# Review of a minibinder against an activator of Hsp90 ATPase homologue

The target was a bacterial activator of Hsp90 ATPase homologue 1/2-like C-terminal domain-containing protein.

Target sequence: MTTTSHRTATTSDRELVLTRHIEAPREKLFKAWTTPELLTQWFAPKPWSTPRAELDVRPGGANFVVMRGPDGTDFPNRGVYLEVVPNERLVFTDAYTEAWKPSEKPFMTVVLTFEEEAGPNGPGTRYTARVMHWTVADREAHEKMGFHEGWGQCTDQLAELVGAPKPTA

Starting minibinder: MKITKEERKKFKKIVEAIEPSAENSSDNAREFFEKLKDKVENDEEATLLFVISAIETLYEFYGVGSDEAKELLEELK

Modelled complex:
């Protein structure tokens, strides 16, 4: 018998979950994730930037996102989308790159969900990032190394882009 | 501010402590790590802000690191 029931029932031994209420319509959050010209404004945690994003937003479509360090050095990231449900769910992974080329090693698959949730200033979103790892060891390492801090900062930047106050748990 | 000679020695030790994790990491993470390693070893203009934030990005975004490296990094911050 597992002990996952005293947690949010969404946690497995290989996943990390960040969930927040964001006082913005889910359509804006989904658009911020799927529109290159928007993604470049919020994605990389400060003091890093995102100078370029090329997003083929469809199952099997490649995603290519560049993070730029404060010294101007670019660090490309490649992956593919697995699932695209407009305004509801976005799934992508680093297990493949364009043309379904397998990566030598994957690290994570990300499931984003955007659920309507009433808020104090009108309709909002229950935003959930579920980050699934191939091993318990990878999940433990990611959490220990600062998953909640890093993904939390990026989520704050997403909310700022769409004009929402700081997200709440 | 450019890293000092003493800081560079410490960062080289940090990179050395990270390397086994990076070798067993994703393609994106390994490419990131190799660029960071080159900067720490060879870029006389490397800055404290860049090196620290790049190491933190390896930890937080890529899950690459070690307890030793994290402890050494905290001593520099």
């Amino acid at each position: 018998m597992t002990t996952t029931s005293h947690r949010t029932a969404t946690t497995s031994d290989r996943e990390l979950v960040l969930t927040r209420h964001i006082e913005a319509p889910r359509e804006k959050l989904f658009k911020a994730w799927t529109t290159p010209e928007l993604l470049t404004q919020w994605f990389a945690p400060k003091p890093w930037s995102t100078p370029r994003a090329e997003l083929d937003v469809r199952p099997g479509g490649a995603n290519f996102v560049v993070m730029r360090g404060p010294d101007g050095t670019d660090f490309p990231n490649r992956g593919v989308y697995l699932e695209v449900v407009p305004n509801e769910r976005l799934v992508f992974t680093d297990a493949y790159t364009e043309a379904w080329k397998p990566s030598e090693k994957p690290f994570m698959t990300v499931v984003l969900t955007f659920e309507e949730e009433a808020g104090p200033n009108g309709p909002g979103t229950r935003y959930t990032a579920r980050v699934m790892h191939w091993t318990v060891a990878d999940r433990e390492a990611h959490e220990k190394m600062g998953f909640h801090e890093g993904w939390g900062q990026c989520t704050d930047q997403l909310a700022e882009l769409v004009g929402a106050p700081k997200p709440t748990a | 501010m450019k890293i000092t000679k003493e800081e560079r020695k410490k960062f080289k030790k940090i990179v050395e402590a990270i390397e086994p994790s990076a070798e067993n990491s994703s393609d994106n993470a390994r490419e990131f790590f190799e660029k960071l390693k080159d900067k720490v070893e060879n870029d006389e203009e490397a800055t404290l802000l860049f090196v620290i934030s790049a190491i933190e990005t390896l930890y937080e975004f890529y899950g690459v690191g070690s307890d030793e490296a994290k402890e050494l990094l905290e001593e520099l911050k």

Every structure and binding outcome described here was predicted computationally, and none was measured.

## 1. Tyrosine 59 to methionine

In the starting design, Tyr59 on binder helix 3 rested against target Met145. Methionine brought a large predicted gain, and this candidate became the working design. Met59 kept the same partner, while binder Asp27 gained hydrogen bonds to the backbone of target Lys105. A flexible, nonpolar side chain may fit Met145 better than a rigid ring.

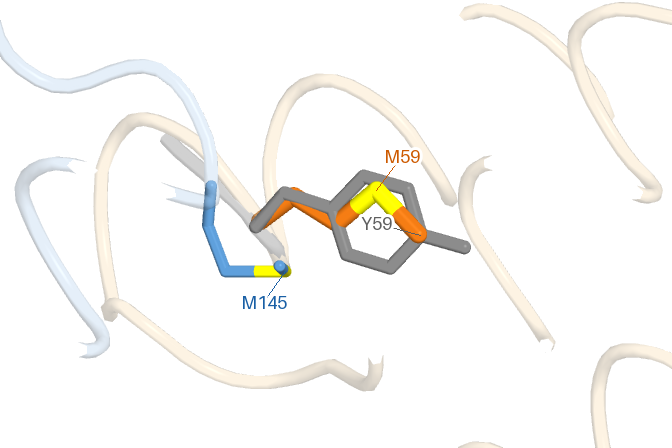
Binder tyrosine 59 (gray) to methionine (orange), with target Met145 (blue). The close-ups each come from a single predicted structure, whose polar contacts are dashed; the text follows the consensus of the predictions, so the two can differ.

## 2. Lysine 39 to arginine

Lys39, on binder helix 2, formed a salt bridge with target Asp71 and both hydrogen-bonded to and packed against target Thr73. The arginine candidate ranked worse, so lysine stayed. Arg39 preserved the polar interactions but lost the packing, suggesting that its broad guanidinium group fitted less neatly beside Thr73.

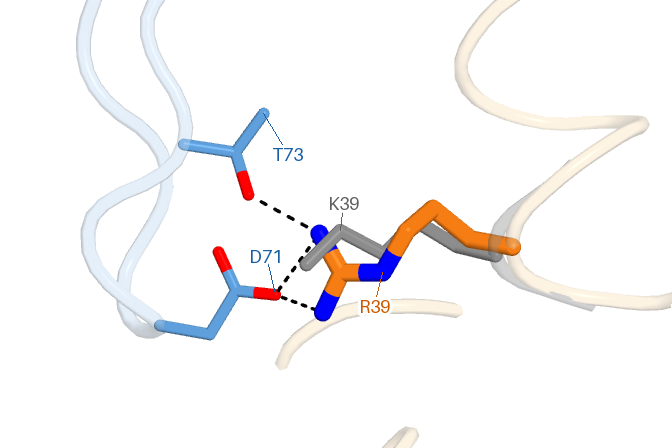
Lysine 39 to arginine, with target Asp71 and Thr73.

## 3. Phenylalanine 32 to aspartate

Phe32, also on binder helix 2, lay against target Trp48 and Phe75. The predicted effect of aspartate was strongly negative, and the mutation was dropped. The binder could no longer be placed reliably, probably because a short, charged group had replaced a ring in an aromatic cluster.

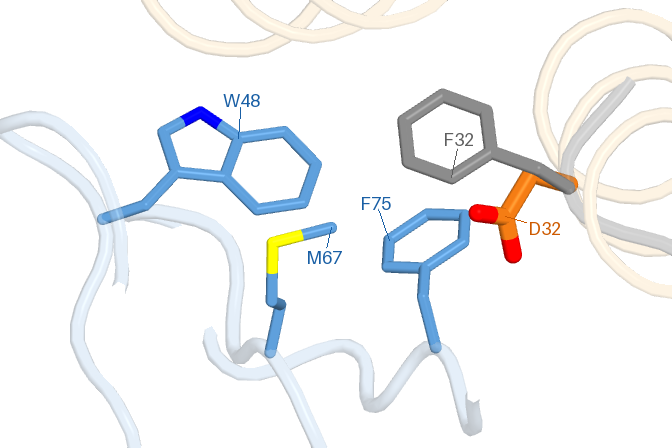
Phenylalanine 32 to aspartate, overlaid on the earlier design's pose, with target Trp48, Met67 and Phe75.

## 4. Phenylalanine 50 to serine

From binder helix 3, Phe50 contacted target Trp48, Pro70, Asp71 and Phe75. With serine the modelled interaction got much weaker, and phenylalanine was retained. Ser50 still reached Pro70 and Asp71 but neither aromatic residue, so it likely left a hydrophobic space unfilled.

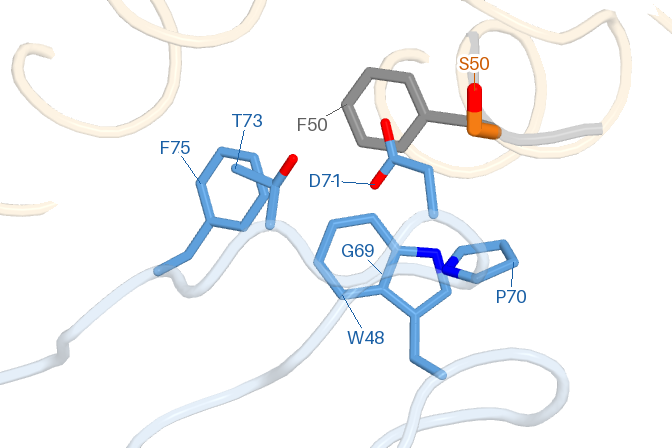
Phenylalanine 50 to serine, with target Trp48, Pro70, Asp71 and Phe75.

## 5. Serine 25 to aspartate

Ser25, in a binder loop, only grazed target Lys105. The aspartate candidate was expected to be a far weaker binder and was set aside. Its position on the target was uncertain. Serine's slight contact did not explain this, particularly as an acid might have seemed a good partner for lysine.

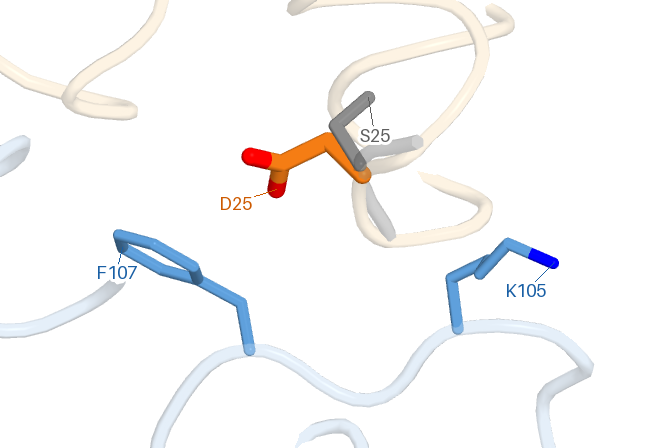
Serine 25 to aspartate, with target Lys105 and Phe107.

## 6. Alanine 54 to histidine

Ala54 on binder helix 3 sat against target Trp48. Histidine produced a large predicted loss and was not kept. His54 touched both Trp48 and target Phe75, but binder Asp27 lost its hydrogen bonds to target Lys105, and binder Lys39 its packing against target Thr73. The bulkier ring may have nudged the binder out of position.

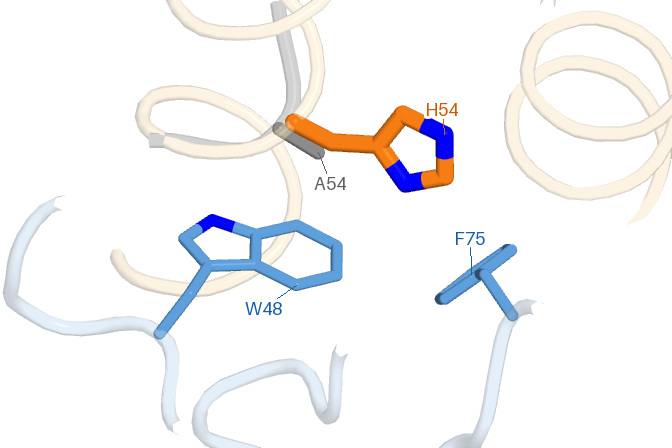
Alanine 54 to histidine, with target Trp48 and Phe75.

## 7. Leucine 49 to glutamate

Leu49 on binder helix 3 leaned on the target's loop residues Pro47 and Pro70. The predicted effect was positive, and glutamate joined Met59 in the working design. Glu49 maintained the proline contacts, and binder Phe61 gained packing against target Trp151. Glutamate's methylene groups plausibly covered the prolines while its charged tip faced water.

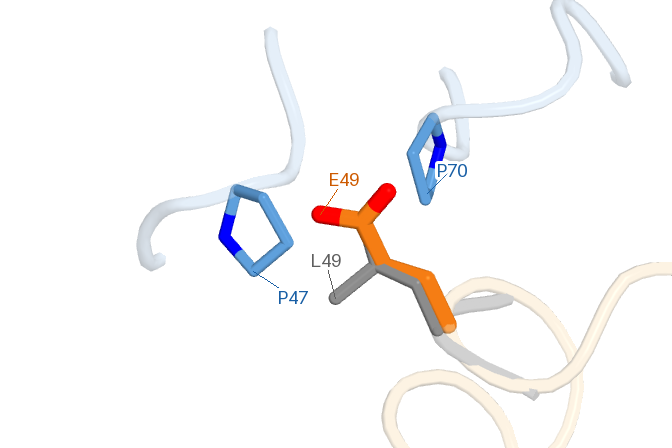
Leucine 49 to glutamate, with target Pro47 and Pro70.

## 8. Asparagine 28 to arginine

Asn28 on binder helix 2 touched target Asn77 and hydrogen-bonded to the backbone of target Arg78. This candidate ranked far worse and was discarded. Arg28 kept those contacts, adding a hydrogen bond to Asn77 and a salt bridge with target Asp94. However, binder Asp27, Glu31 and Tyr62 each lost packing, so accommodating the long side chain may have cost more than the new bonds repaid.

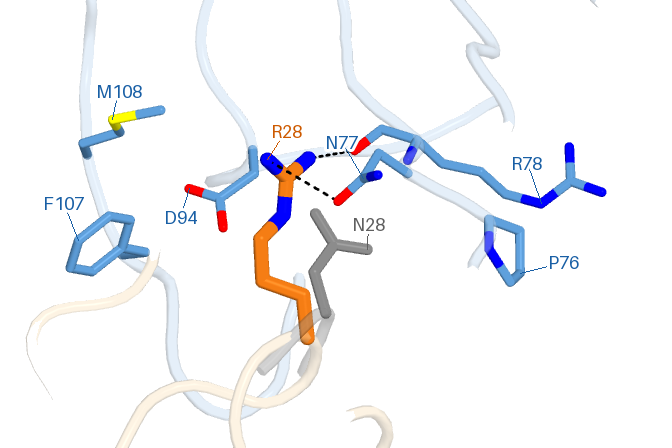
Asparagine 28 to arginine, with target Asn77, Arg78 and Asp94.

## 9. Phenylalanine 50 to tyrosine

In the working design, Phe50 nestled among target Trp48, Gly69, Pro70, Asp71 and Phe75. Tyrosine made the modelled interaction much weaker, so Phe50 remained. The new ring had the same partners, but binder Lys39, Glu49 and Ser53 lost packing nearby. Like serine, tyrosine brought a hydroxyl to a site that seemed to prefer a nonpolar group, and it may also have crowded its neighbors.

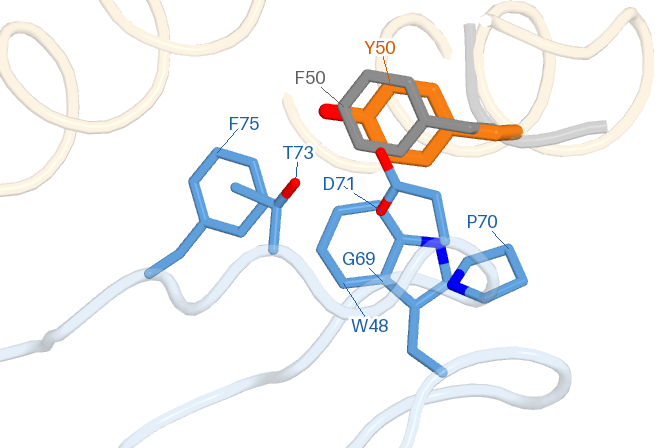
Phenylalanine 50 to tyrosine, with target Trp48, Gly69, Pro70, Asp71 and Phe75.

## 10. Glutamate 31 to lysine

Glu31 on binder helix 2 lay against target Pro76. Reversing its charge gave a predicted loss, leaving the working design unchanged. Lys31 found no consistent partner on the target. Losing the proline contact probably contributed, and the positive charge may have been unwelcome near target Arg78.

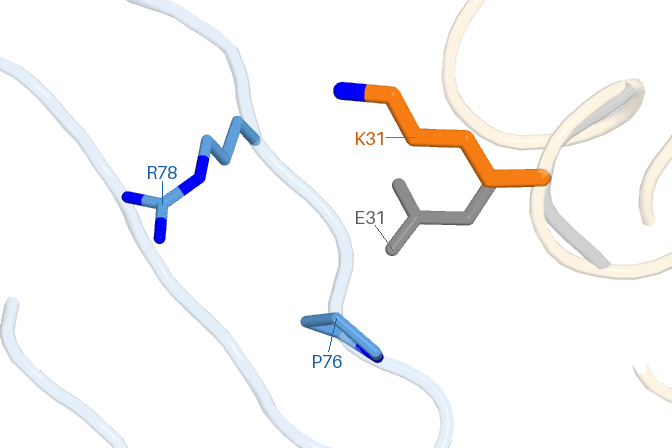
Glutamate 31 to lysine, with target Pro76 and Arg78.

## 11. Serine 26 to glutamate

The binder's loop residue Ser26 touched target Phe107. The mutation had a strongly negative predicted effect and was not carried forward. Glu26 additionally reached target Pro106 and Asp94, bringing two negative charges close together. That repulsion was a likely cause, and binder Asp27 also lost its backbone-to-backbone hydrogen bond with target Lys105.

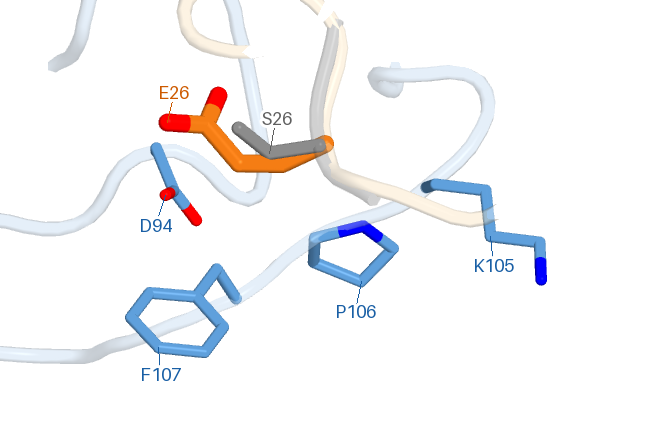
Serine 26 to glutamate, with target Asp94, Lys105, Pro106 and Phe107.

## 12. Glycine 63 to asparagine

Gly63, in the loop after binder helix 3, made only glancing contact with target Phe107, Ala141, His142 and Met145. Asparagine ranked far worse, and glycine stayed. No dependable binding arrangement emerged. The site may have lacked room for a side chain, or the turn may have needed backbone angles that glycine adopts most easily.

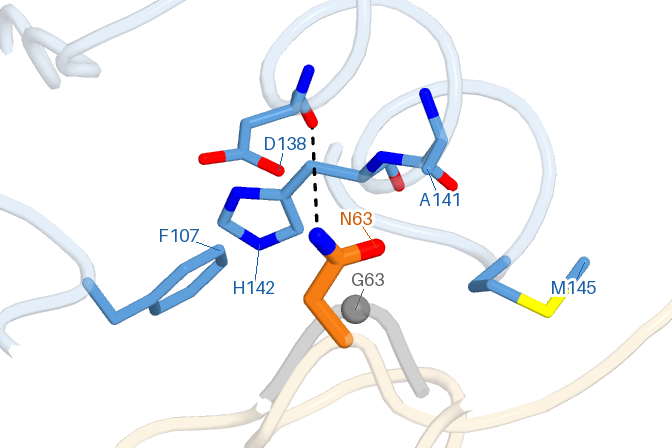
Glycine 63 to asparagine, with target Phe107, Ala141, His142 and Met145.

## 13. Threonine 57 to isoleucine

Thr57 on binder helix 3 brushed target Pro45, Trp48 and Met67. The isoleucine candidate was expected to be a stronger binder and became the working design. Ile57 packed against Pro45 and Trp48, and binder Asn28 gained a hydrogen bond to target Asn77, although binder Tyr62 and Lys70 lost packing. The larger, nonpolar side chain probably filled this hydrophobic patch more completely.

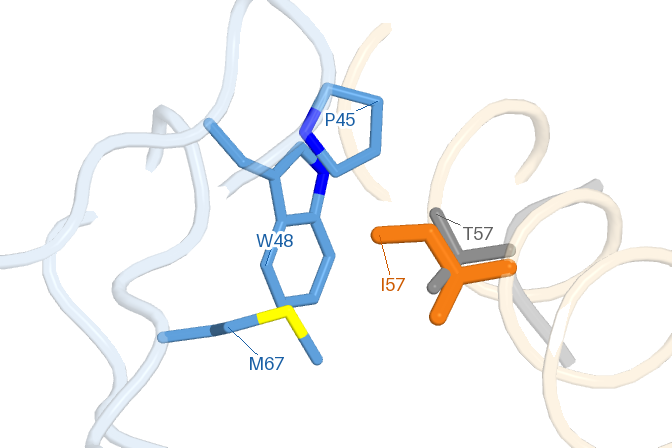
Threonine 57 to isoleucine, with target Pro45, Trp48 and Met67.

## 14. Phenylalanine 61 to asparagine

Phe61, near the end of binder helix 3, contacted target Pro45, Gly150, Trp151 and Cys154. The modelled interaction was about as strong with asparagine, and the working design kept phenylalanine. Asn61 merely skimmed target Met67, Phe107, Met108 and His142, while binder Lys70 regained contact with target Met145. The ring's partners had varied between candidates, so it may never have been a firm anchor.

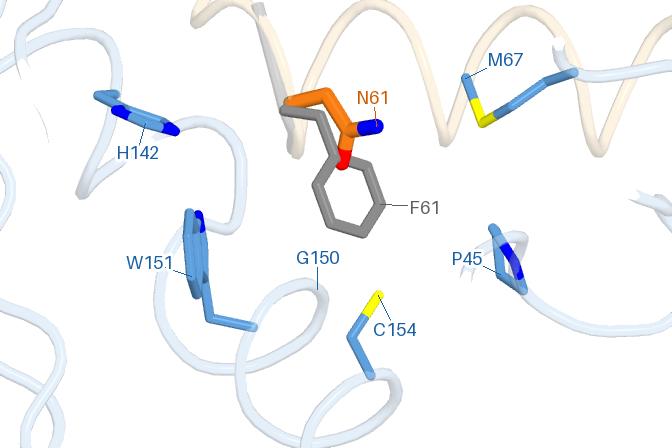
Phenylalanine 61 to asparagine, with target Pro45, Gly150, Trp151 and Cys154.

## 15. Phenylalanine 50 to lysine

Binder Phe50 still lay against target Trp48, Pro70, Asp71 and Phe75. A large predicted loss followed the mutation, and it was rejected. The candidate had no well-defined placement on the target. Although Asp71 offered an opposite charge, lysine presumably suited the nonpolar surroundings poorly, consistent with serine and tyrosine here.

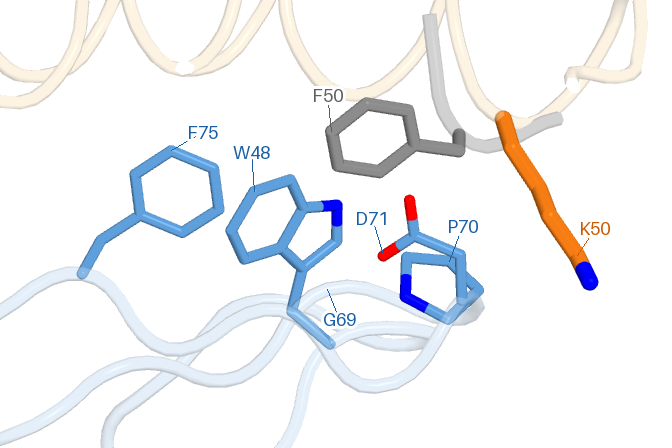
Phenylalanine 50 to lysine, with target Trp48, Pro70, Asp71 and Phe75.

## The final design and the target's preferences

Candidate 13 was the best overall, combining tyrosine 59 to methionine, leucine 49 to glutamate and threonine 57 to isoleucine. It ranked far better than the starting design, and its interface was predicted with confidence.

Final sequence: MKITKEERKKFKKIVEAIEPSAENSSDNAREFFEKLKDKVENDEEATLEFVISAIEILMEFYGVGSDEAKELLEELK

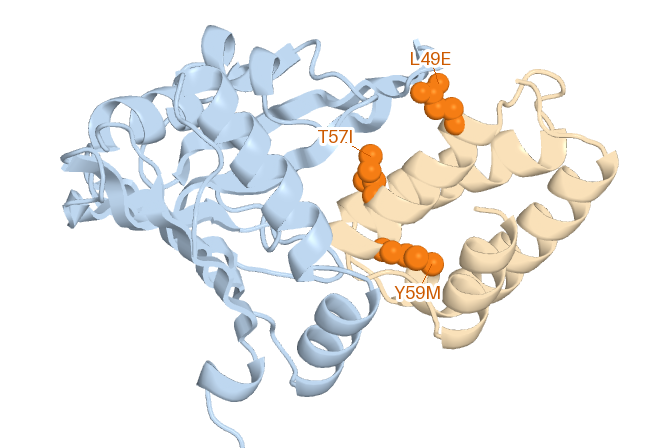
The final complex, with the target pale blue, the binder pale orange and the side chains that differ from the start as orange spheres.

The predictions favored a closely fitted hydrophobic core around target Trp48 and Phe75, built from binder Phe32 and Phe50, a small Ala54 and a branched, nonpolar Ile57. Beyond that core, they preferred flexible methionine at binder position 59 against target Met145, and glutamate at 49 beside target Pro47 and Pro70. Binder position 61 appeared not to need a ring.

Along the target's stretch from Asp71 to Arg78, the favored binder residues were polar: Asn28 for hydrogen bonding, Glu31 against the proline, and Lys39 for a salt bridge combined with packing. In the binder's loops, the small Ser25, Ser26 and Gly63 each outranked the larger replacement tried.

The predictions argued against polar or charged replacements at binder positions 32 and 50, added bulk at 28 and 54, arginine at 39, lysine at 31, and an acid near target Asp94. Extra contacts alone were a poor guide, since several mutations gained partners while disturbing others and ranked far worse.